# Tuning a minibinder against an archaeal Cdc6 domain protein

A lone tryptophan sits near the start of the target chain, offering a broad aromatic face for a binder to lean on. The target is a Cdc6 C-terminal domain-containing protein from Methanosarcinales, and the sequence here may be just one domain of it. The binder is a three-helix design of 73 residues.

Target: MGPFDSWINSAQDPPKKSTHRFSEPRSIIITNQIRTLPLHLKFILYAYIRLLDKDKKDFKVTVGYVFEEYKKLTAEFNTYSLSIDNVINCIKELELLGFLECVYICKVPGRIRYIRIFDPAQIPNYISILKEDLDKDKIAAIPYHL

Starting binder: QLSRSLELLFRRQIEFLRQVRRVYRQEPDEEDREWYRQKILRLRQYMRELAEEYGDDVSEFWDEFDRIFYGVQ

Computed backbone of the complex, before any changes:
């Protein structure tokens, strides 16, 4: 009996067919999840997404590219930027949360080769939410600690 | 004294867990249920790593998160 049995494994009739992949609950959950992220996780995710808009076919987004775009973003919002080591940790946190997927270098433990989006279907939602949320913070110039 | 930013982060994640858990329990479609389940599992791992980093300062919030995760509410 696993730690998830009490609420995940409910006994019921076979599930009905899903109505849509764009179901309102998924979109609402993604919106709320992004709004709860620490500010610098939002900046780093948005920096990654901005690189996708600039992306040429076959372009692999590396930590270095994300870091440079992230520094541009923090300058635009008149806020401090984290060290590259802290940005790398943030990228790994975004991977844990299911926003990004890191492709690691074989034989170099923990070294990121390049970064993919975990669920490409969510890109339009990410763009919309992040742009709106961060533009509000730009006006307020709100410092964030964590 | 626990920093306000850290307390707020944990409280927001607890509220988010309550929301996703509610949606998961009501969802009849297996693909959507799996999507919500993966969100919950990933959130728990993220929160575990935060709790390990900050230790006793956040143990109270981690215990609350963990109770909700196992459905002891």
């Amino acid at each position: 009996m696993g730690p998830f049995d009490s609420w995940i494994n409910s006994a019921q009739d076979p599930p009905k067919k899903s109505t849509h992949r764009f179901s309102e609950p998924r979109s609402i959950i993604i919106t709320n999840q992004i709004r709860t992220l620490p500010l610098h996780l939002k900046f780093i995710l948005y920096a990654y997404i901005r690189l996708l808009d600039k992306d040429k076919k076959d372009f692999k987004v590396t930590v270095g590219y994300v870091f440079e775009e992230y520094k541009k973003l923090t300058a635009e919002f008149n806020t401090y930027s984290l060290s590259i080591d802290n940005v790398i940790n943030c990228i790994k946190e975004l991977e844990l949360l299911g926003f990004l997927e890191c492709v690691y270098i074989c034989k170099v433990p923990g070294r990121i080769r390049y970064i993919r989006i975990f669920d490409p279907a969510q890109i339009p939602n990410y763009i919309s939410i992040l742009k709106e949320d961060l533009d509000k913070d730009k006006i307020a110039a709100i410092p964030y600690h964590l | 004294q626990l920093s306000r930013s850290l307390e707020l982060l944990f409280r927001r994640q607890i509220e988010f867990l309550r929301q996703v858990r509610r949606v998961y329990r009501q969802e009849p479609d297996e693909e959507d249920r799996e999507w919500y389940r993966q969100k919950i599992l990933r959130l728990r791992q993220y929160m575990r790593e935060l709790a390990e980093e900050y230790g006793d300062d956040v143990s109270e919030f981690w215990d609350e998160f963990d109770r909700i995760f196992y459905g002891v509410q």

Nothing was measured in a lab: all structures and outcomes were computed predictions.

In the starting model, the binder's first helix ran along target Pro38, Thr36, Gln33, Asn32 and Ile29, then reached that tryptophan, Trp7. The second helix stretched from target Arg26 to a patch around Glu93, Leu96 and Leu97, while the third touched target Pro3, Phe4 and Trp7. In each round, a script mutated the best design so far, called the reference.

## Round 1: Val20Met

Val20Met seemed to hurt predicted binding badly. The valine, on the first helix, had rested against target Ile29, and with methionine the binder could not be placed reliably. A longer side chain may not fit where a compact, branched one did. The starting design remained the reference.

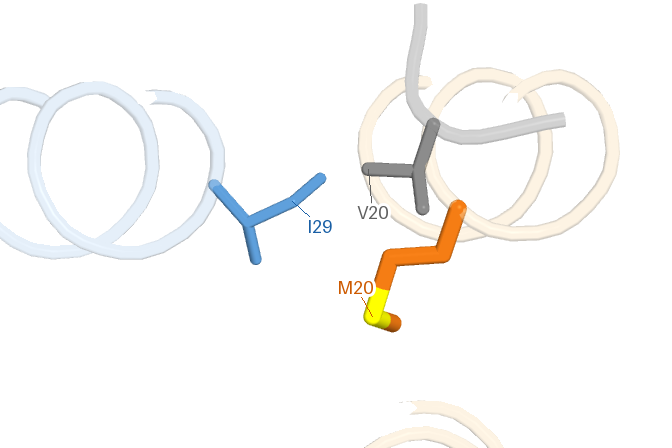
Val20Met beside target Ile29, with the old side chain in gray, the new one in orange and the target in blue. Throughout, dashed lines are the polar contacts of just the one model drawn; only those that persist from model to model count as bonds in the text.

## Round 2: Leu43Trp

Judged against the reference, the Leu43Trp variant's predicted hold on the target was far looser. Leu43, on the second helix, had only grazed target Leu97, and tryptophan left no dependable model of the complex. Light contact, it seems, need not mean spare room for a double ring.

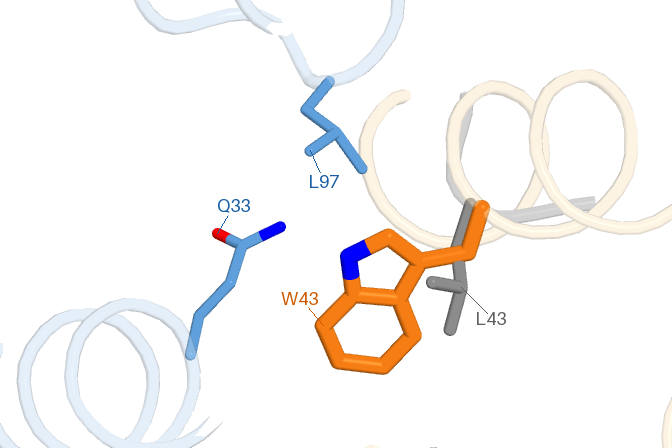
Leu43Trp laid onto the reference pose, near target Gln33 and Leu97.

## Round 3: Phe16Gln/Arg21Met

When Phe16Gln/Arg21Met was introduced, predicted binding weakened sharply. On the first helix, Phe16 had covered target Ile29, Asn32 and Gln33. Glutamine still touched Gln33 and hydrogen-bonded to the Ile29 backbone, while methionine gave up Arg21's contact with target Trp7.

Elsewhere, binder Tyr46 gained a hydrogen bond to target Glu93, but binder Gln13 lost its bonds to target Thr36. The first helix may have been less well seated, though neither mutation could be blamed alone.

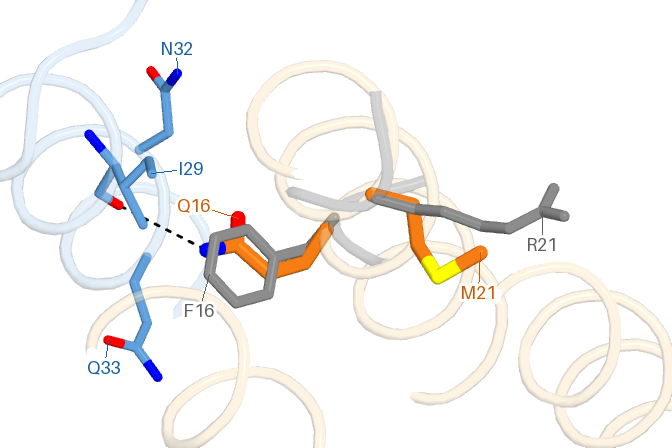
Phe16Gln/Arg21Met with target Ile29, Asn32 and Gln33, the old binder laid onto the new pose.

## Round 4: Glu31Tyr

As a result of Glu31Tyr, predicted affinity decreased. At this spot early in the second helix, both side chains merely brushed target Arg26, and binder Tyr36 even gained a hydrogen bond to that residue's backbone. The contacts did not explain the drop, although removing a negative charge near an arginine may have contributed.

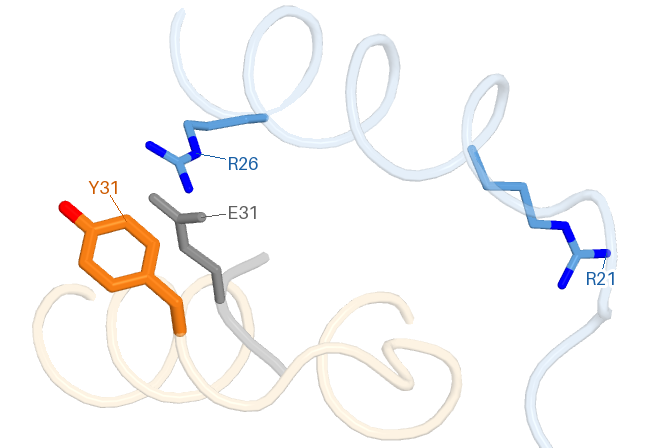
Glu31Tyr with the target's Arg21 and Arg26.

## Round 5: Leu9Thr/Arg21Lys

Following Leu9Thr/Arg21Lys, the modelled complex was about equally stable. Threonine kept the first helix in touch with target Pro38, and lysine, long and positive like arginine, still lay against target Trp7. The pose shifted, bringing binder Glu53 near the like charge of target Glu93. With no net gain, the pair was not kept.

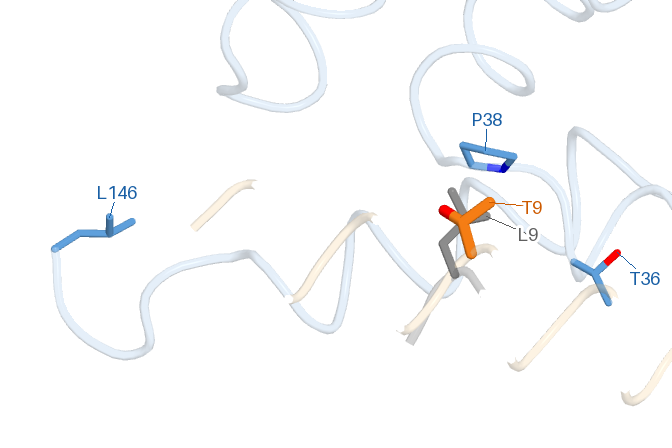
Leu9Thr with target Thr36, Pro38 and Leu146.

## Round 6: Gly71Gln

Gly71Gln appeared very damaging to predicted binding. The glycine, in the tail after the third helix, had made only glancing contact with target Trp7, yet the variant had no convincing placement. Glycine takes little space and allows unusual backbone angles, and either property may have mattered.

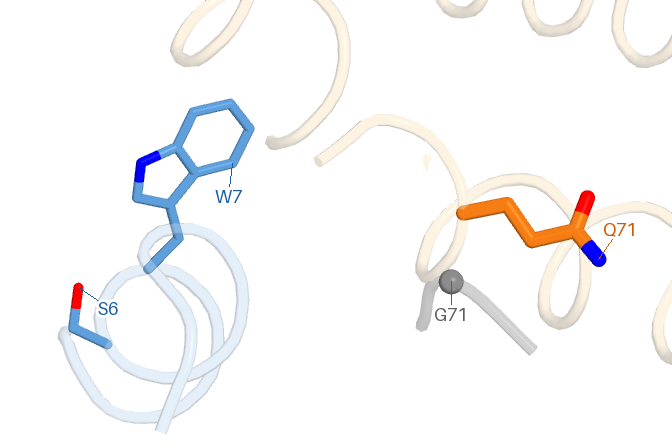
Gly71Gln beside target Ser6 and Trp7.

## Round 7: Gln13Pro

Compared with the reference, Gln13Pro had a much looser predicted grip. Gln13 had hydrogen-bonded to both the side chain and backbone of target Thr36, and with proline no trustworthy pose emerged. Proline cannot supply those bonds and tends to break helices, so the damage could have been twofold.

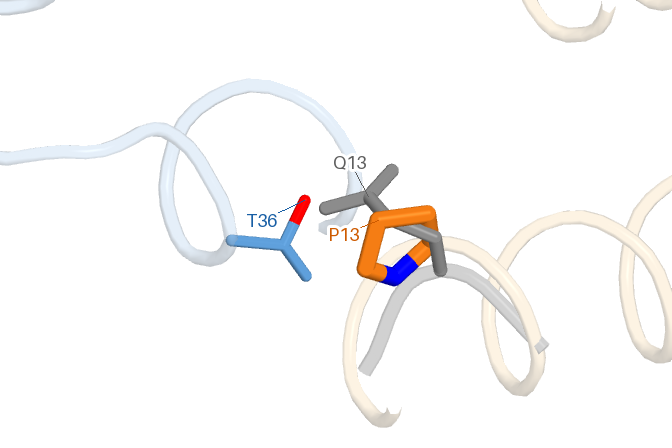
Gln13Pro laid onto the reference pose, next to target Thr36.

## Round 8: Glu31Asp/Tyr46Trp

With Glu31Asp/Tyr46Trp in the binder, predicted binding improved greatly. On the second helix, Tyr46 had touched target Glu93 and Leu97. Tryptophan kept those partners, reached target Pro38, Leu41 and Leu96, and hydrogen-bonded to Glu93. The pose also shifted, bringing binder Leu8, Leu9 and Arg12 against target Ile142.

An indole ring suits such a site, with a wide face for the nonpolar residues and an NH for the glutamate. Asp31, like the glutamate before it, hardly met target Arg26. Tryptophan was therefore the likelier cause, but no variant isolated it. Both mutations entered the new reference.

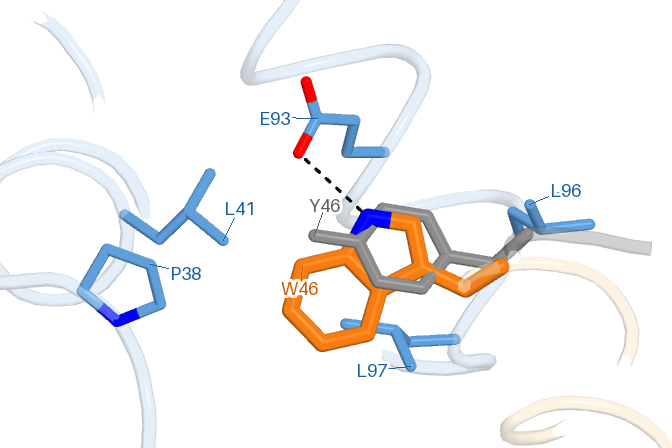
Tyr46Trp among target Pro38, Leu41, Glu93, Leu96 and Leu97.

## Round 9: Val23Leu

Predicted affinity held after Val23Leu. Near the end of the first helix, valine had skimmed target Pro25 and Ile29. Leucine settled against Ile29, but binder Tyr36 lost its packing there, as did binder Gln19 on target Asn32. Gains and losses may have cancelled, and the reference stayed.

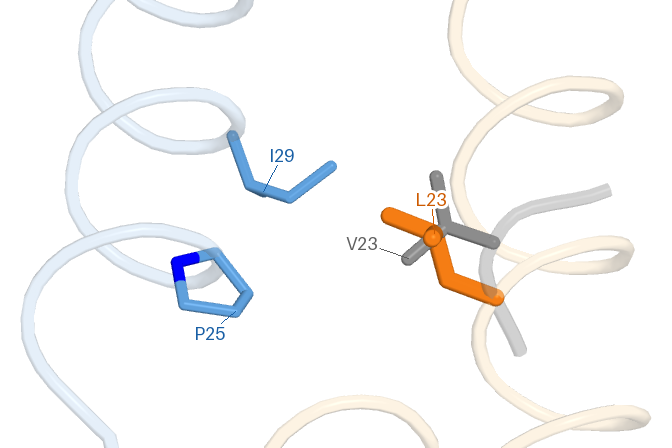
Val23Leu beside target Pro25 and Ile29.

## Round 10: Lys39Asn

Following Lys39Asn, the complex was predicted to be far less stable. Lys39 had reached from the second helix to lie against target Gln33 and hydrogen-bond to it. With asparagine, the binder's position became uncertain. Although polar, this shorter, uncharged side chain probably could not do the same job.

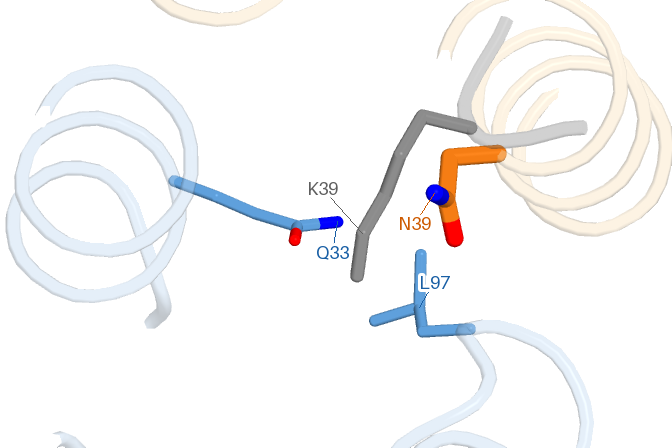
Lys39Asn laid onto the reference pose, with target Gln33 and Leu97.

## Round 11: Tyr36Ile

Tyr36Ile seemed to help predicted binding. On the second helix, tyrosine had contacted target Arg26 and Ile29, whereas isoleucine met only Ile29. Around it, binder Val23 gained packing against target Ile29 and binder Asp32 against target Pro25, while binder Lys39 added a hydrogen bond to the target's Leu97 backbone. Binder Gln19 lost some packing.

Trading a bulky ring for a compact hydrophobic side chain may have let the neighbours settle closer. Ile36 joined Asp31 and Trp46 in the reference.

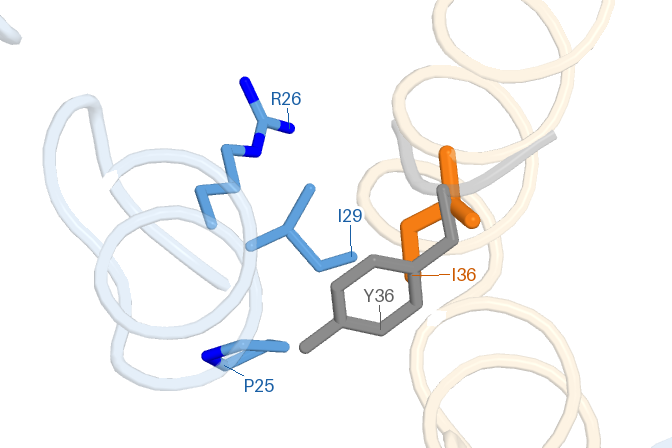
Tyr36Ile with target Pro25, Arg26 and Ile29.

## Round 12: Leu43Trp

Judged against the updated reference, Leu43Trp again gave a far looser predicted hold. Leucine still made only faint contact with target Leu97, and tryptophan again left the pose unresolved. The intervening mutations had apparently made the ring no easier to accommodate.

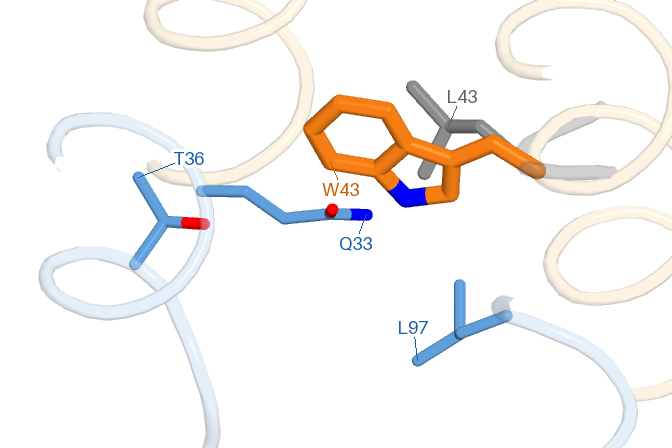
Leu43Trp laid onto the reference pose, near target Gln33, Thr36 and Leu97.

## Round 13: Pro28Val

When Pro28Val was introduced, predicted binding stayed about the same. This position lay in the loop between the first two helices, where neither residue touched the target consistently, which probably explains the indifference. Proline was retained.

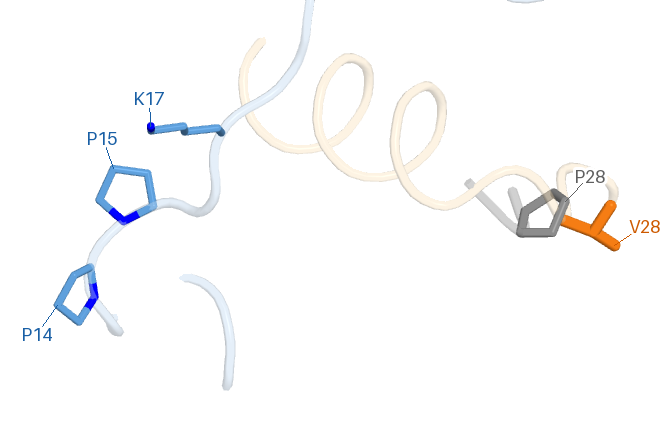
Pro28Val with target Pro14, Pro15 and Lys17.

## Round 14: Gln13Glu

As a result of Gln13Glu, computed affinity fell steeply, and no reliable pose remained. Glutamate has nearly glutamine's shape and sits well in helices, but it is charged and its side chain cannot donate a hydrogen bond. Together with the proline result, this suggested that the amide's bonding to target Thr36 mattered in itself.

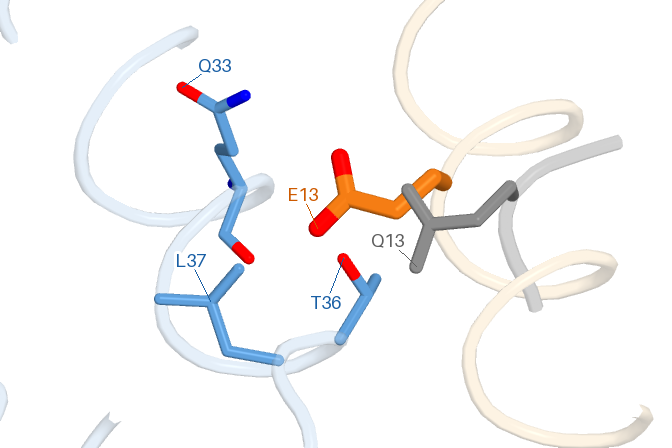
Gln13Glu laid onto the reference pose, with target Gln33, Thr36 and Leu37.

## Round 15: Lys39Gln/Leu43Trp

After Lys39Gln/Leu43Trp, the modelled complex was much less stable. This time tryptophan found a place against target Gln33, Leu37 and Leu97. Gln39 touched target Ile29 but lacked lysine's hydrogen bonds to Gln33 and the Leu97 backbone.

On the first helix, Gln13 lost a bond to target Thr36 and Phe16 left target Ile29. Fitting the ring may have displaced better contacts, although its effect could not be separated from the loss of lysine.

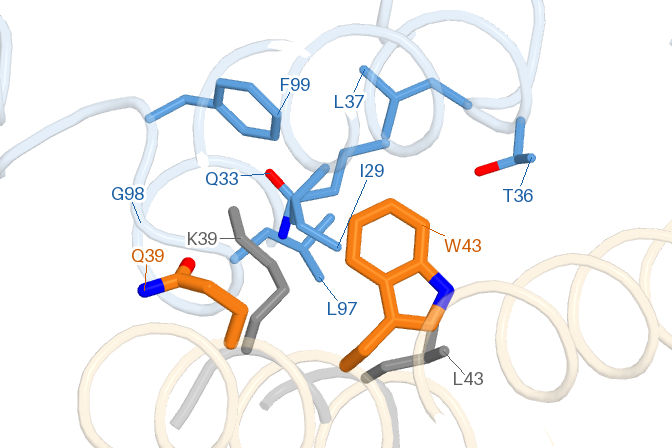
Lys39Gln/Leu43Trp among target residues including Ile29, Gln33, Leu37 and Leu97.

## Round 16: Arg12Gly/Glu49Met

Arg12Gly/Glu49Met seemed not to matter for predicted binding. Arg12 had lain against target Thr36 and Ile142, while glycine scarcely reached Thr36. On the second helix, methionine exchanged Glu49's faint touch on target Leu96 for packing against target Glu93. Either both changes were minor or they offset each other, and neither was kept.

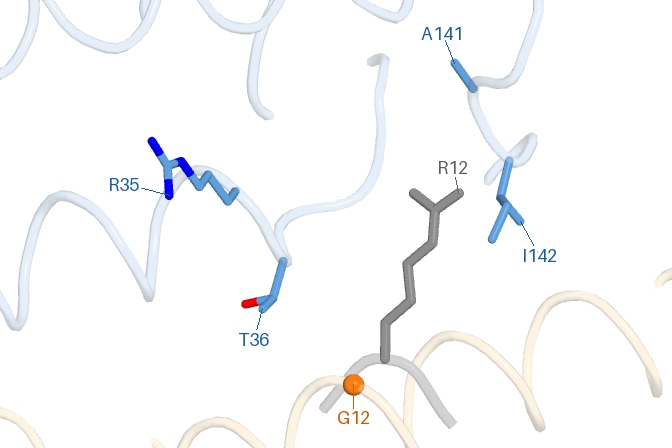
Arg12Gly with target Arg35, Thr36, Ala141 and Ile142.

## Round 17: Val23Leu

Against the reference, which now carried Ile36, the predicted hold of Val23Leu was neither firmer nor looser. Valine by this stage contacted both target Pro25 and Ile29, and leucine kept only Ile29. The extra carbon again brought no evident benefit, so valine stayed.

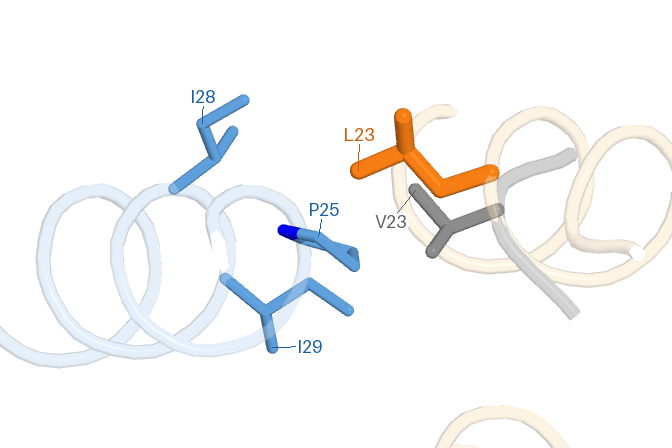
Val23Leu beside target Pro25, Ile28 and Ile29.

## Round 18: Leu9Thr/Tyr24Arg

Once Leu9Thr/Tyr24Arg was introduced, predicted binding weakened greatly. Tyr24 had rested on target Trp7 and Ile8 and hydrogen-bonded to the Ile8 backbone. Arginine kept Trp7 but bonded to target Ser6 and the Pro3 backbone instead. The pose shifted: position 9 moved from target Pro38 and Tyr144 to Glu93, and binder Leu8 and Arg12 lost target Ile142.

Leu9Thr had been tolerated in round 5, which cast suspicion on Tyr24Arg, but that was with a different partner mutation and an earlier reference.

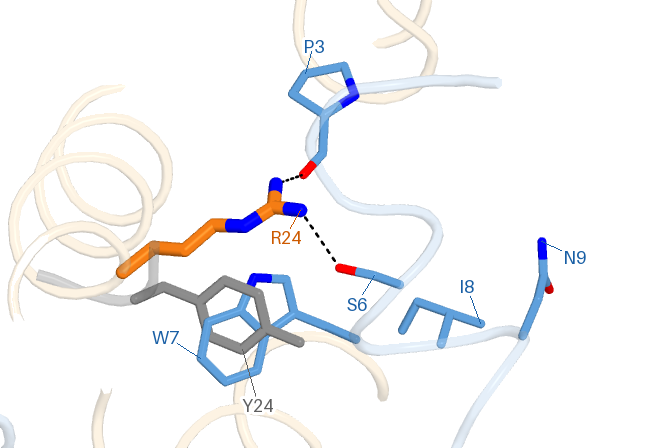
Tyr24Arg with target Pro3, Ser6, Trp7, Ile8 and Asn9.

## Round 19: Phe16Leu

With Phe16Leu, predicted affinity held. Leucine lost the ring's contact with target Ile29 but still covered target Asn32 and Gln33. A smaller hydrophobic side chain apparently sufficed, so the loss in round 3 may have come from glutamine's polarity, from Arg21Met, or from both. The reference kept phenylalanine.

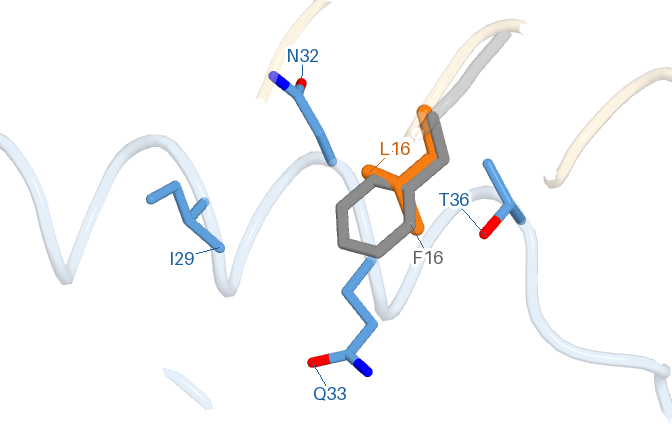
Phe16Leu with target Ile29, Asn32, Gln33 and Thr36.

## What this target wants from a binder

The best design was the one from round 11, carrying Glu31Asp/Tyr36Ile/Tyr46Trp, and it was predicted to bind far better than the start.

Final binder: QLSRSLELLFRRQIEFLRQVRRVYRQEPDEDDREWIRQKILRLRQWMRELAEEYGDDVSEFWDEFDRIFYGVQ

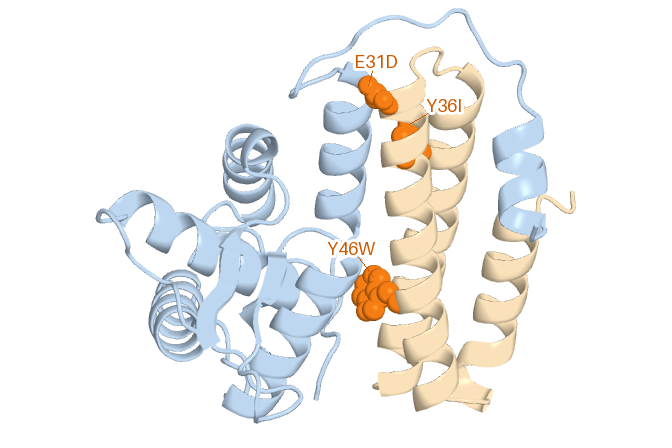
The final complex, with the target in pale blue, the binder in pale orange and the side chains that differ from the start as orange spheres.

The predictions favored a large aromatic side chain with a hydrogen-bond donor at binder position 46, facing target Pro38, Leu41, Glu93, Leu96 and Leu97, with the caveat that tryptophan arrived together with Asp31. Around target Ile29 they favored compact hydrophobic residues: valine at 20, isoleucine at 36, and valine or leucine at 23. Position 16 accepted phenylalanine or leucine.

Among polar residues, they favored glutamine at 13 for target Thr36, lysine at 39 for target Gln33 and the Leu97 backbone, and possibly an acid at 31 near target Arg26. Beside target Trp7, they supported keeping glycine at 71 and, less certainly, tyrosine at 24 and a long basic residue at 21. Binder Asp32, Trp35, Arg42 and Phe69 also formed part of the modelled interface, but were never varied.

The changes the predictions argued against were extra length at 20, tryptophan at 43, tyrosine at 31, glutamine at 71, and replacements at 13 or 39 that sacrifice their hydrogen bonds. Even positions that hardly touched the target could be costly to enlarge, so added bulk looked most promising where it could reach new surface without disturbing the contacts already there.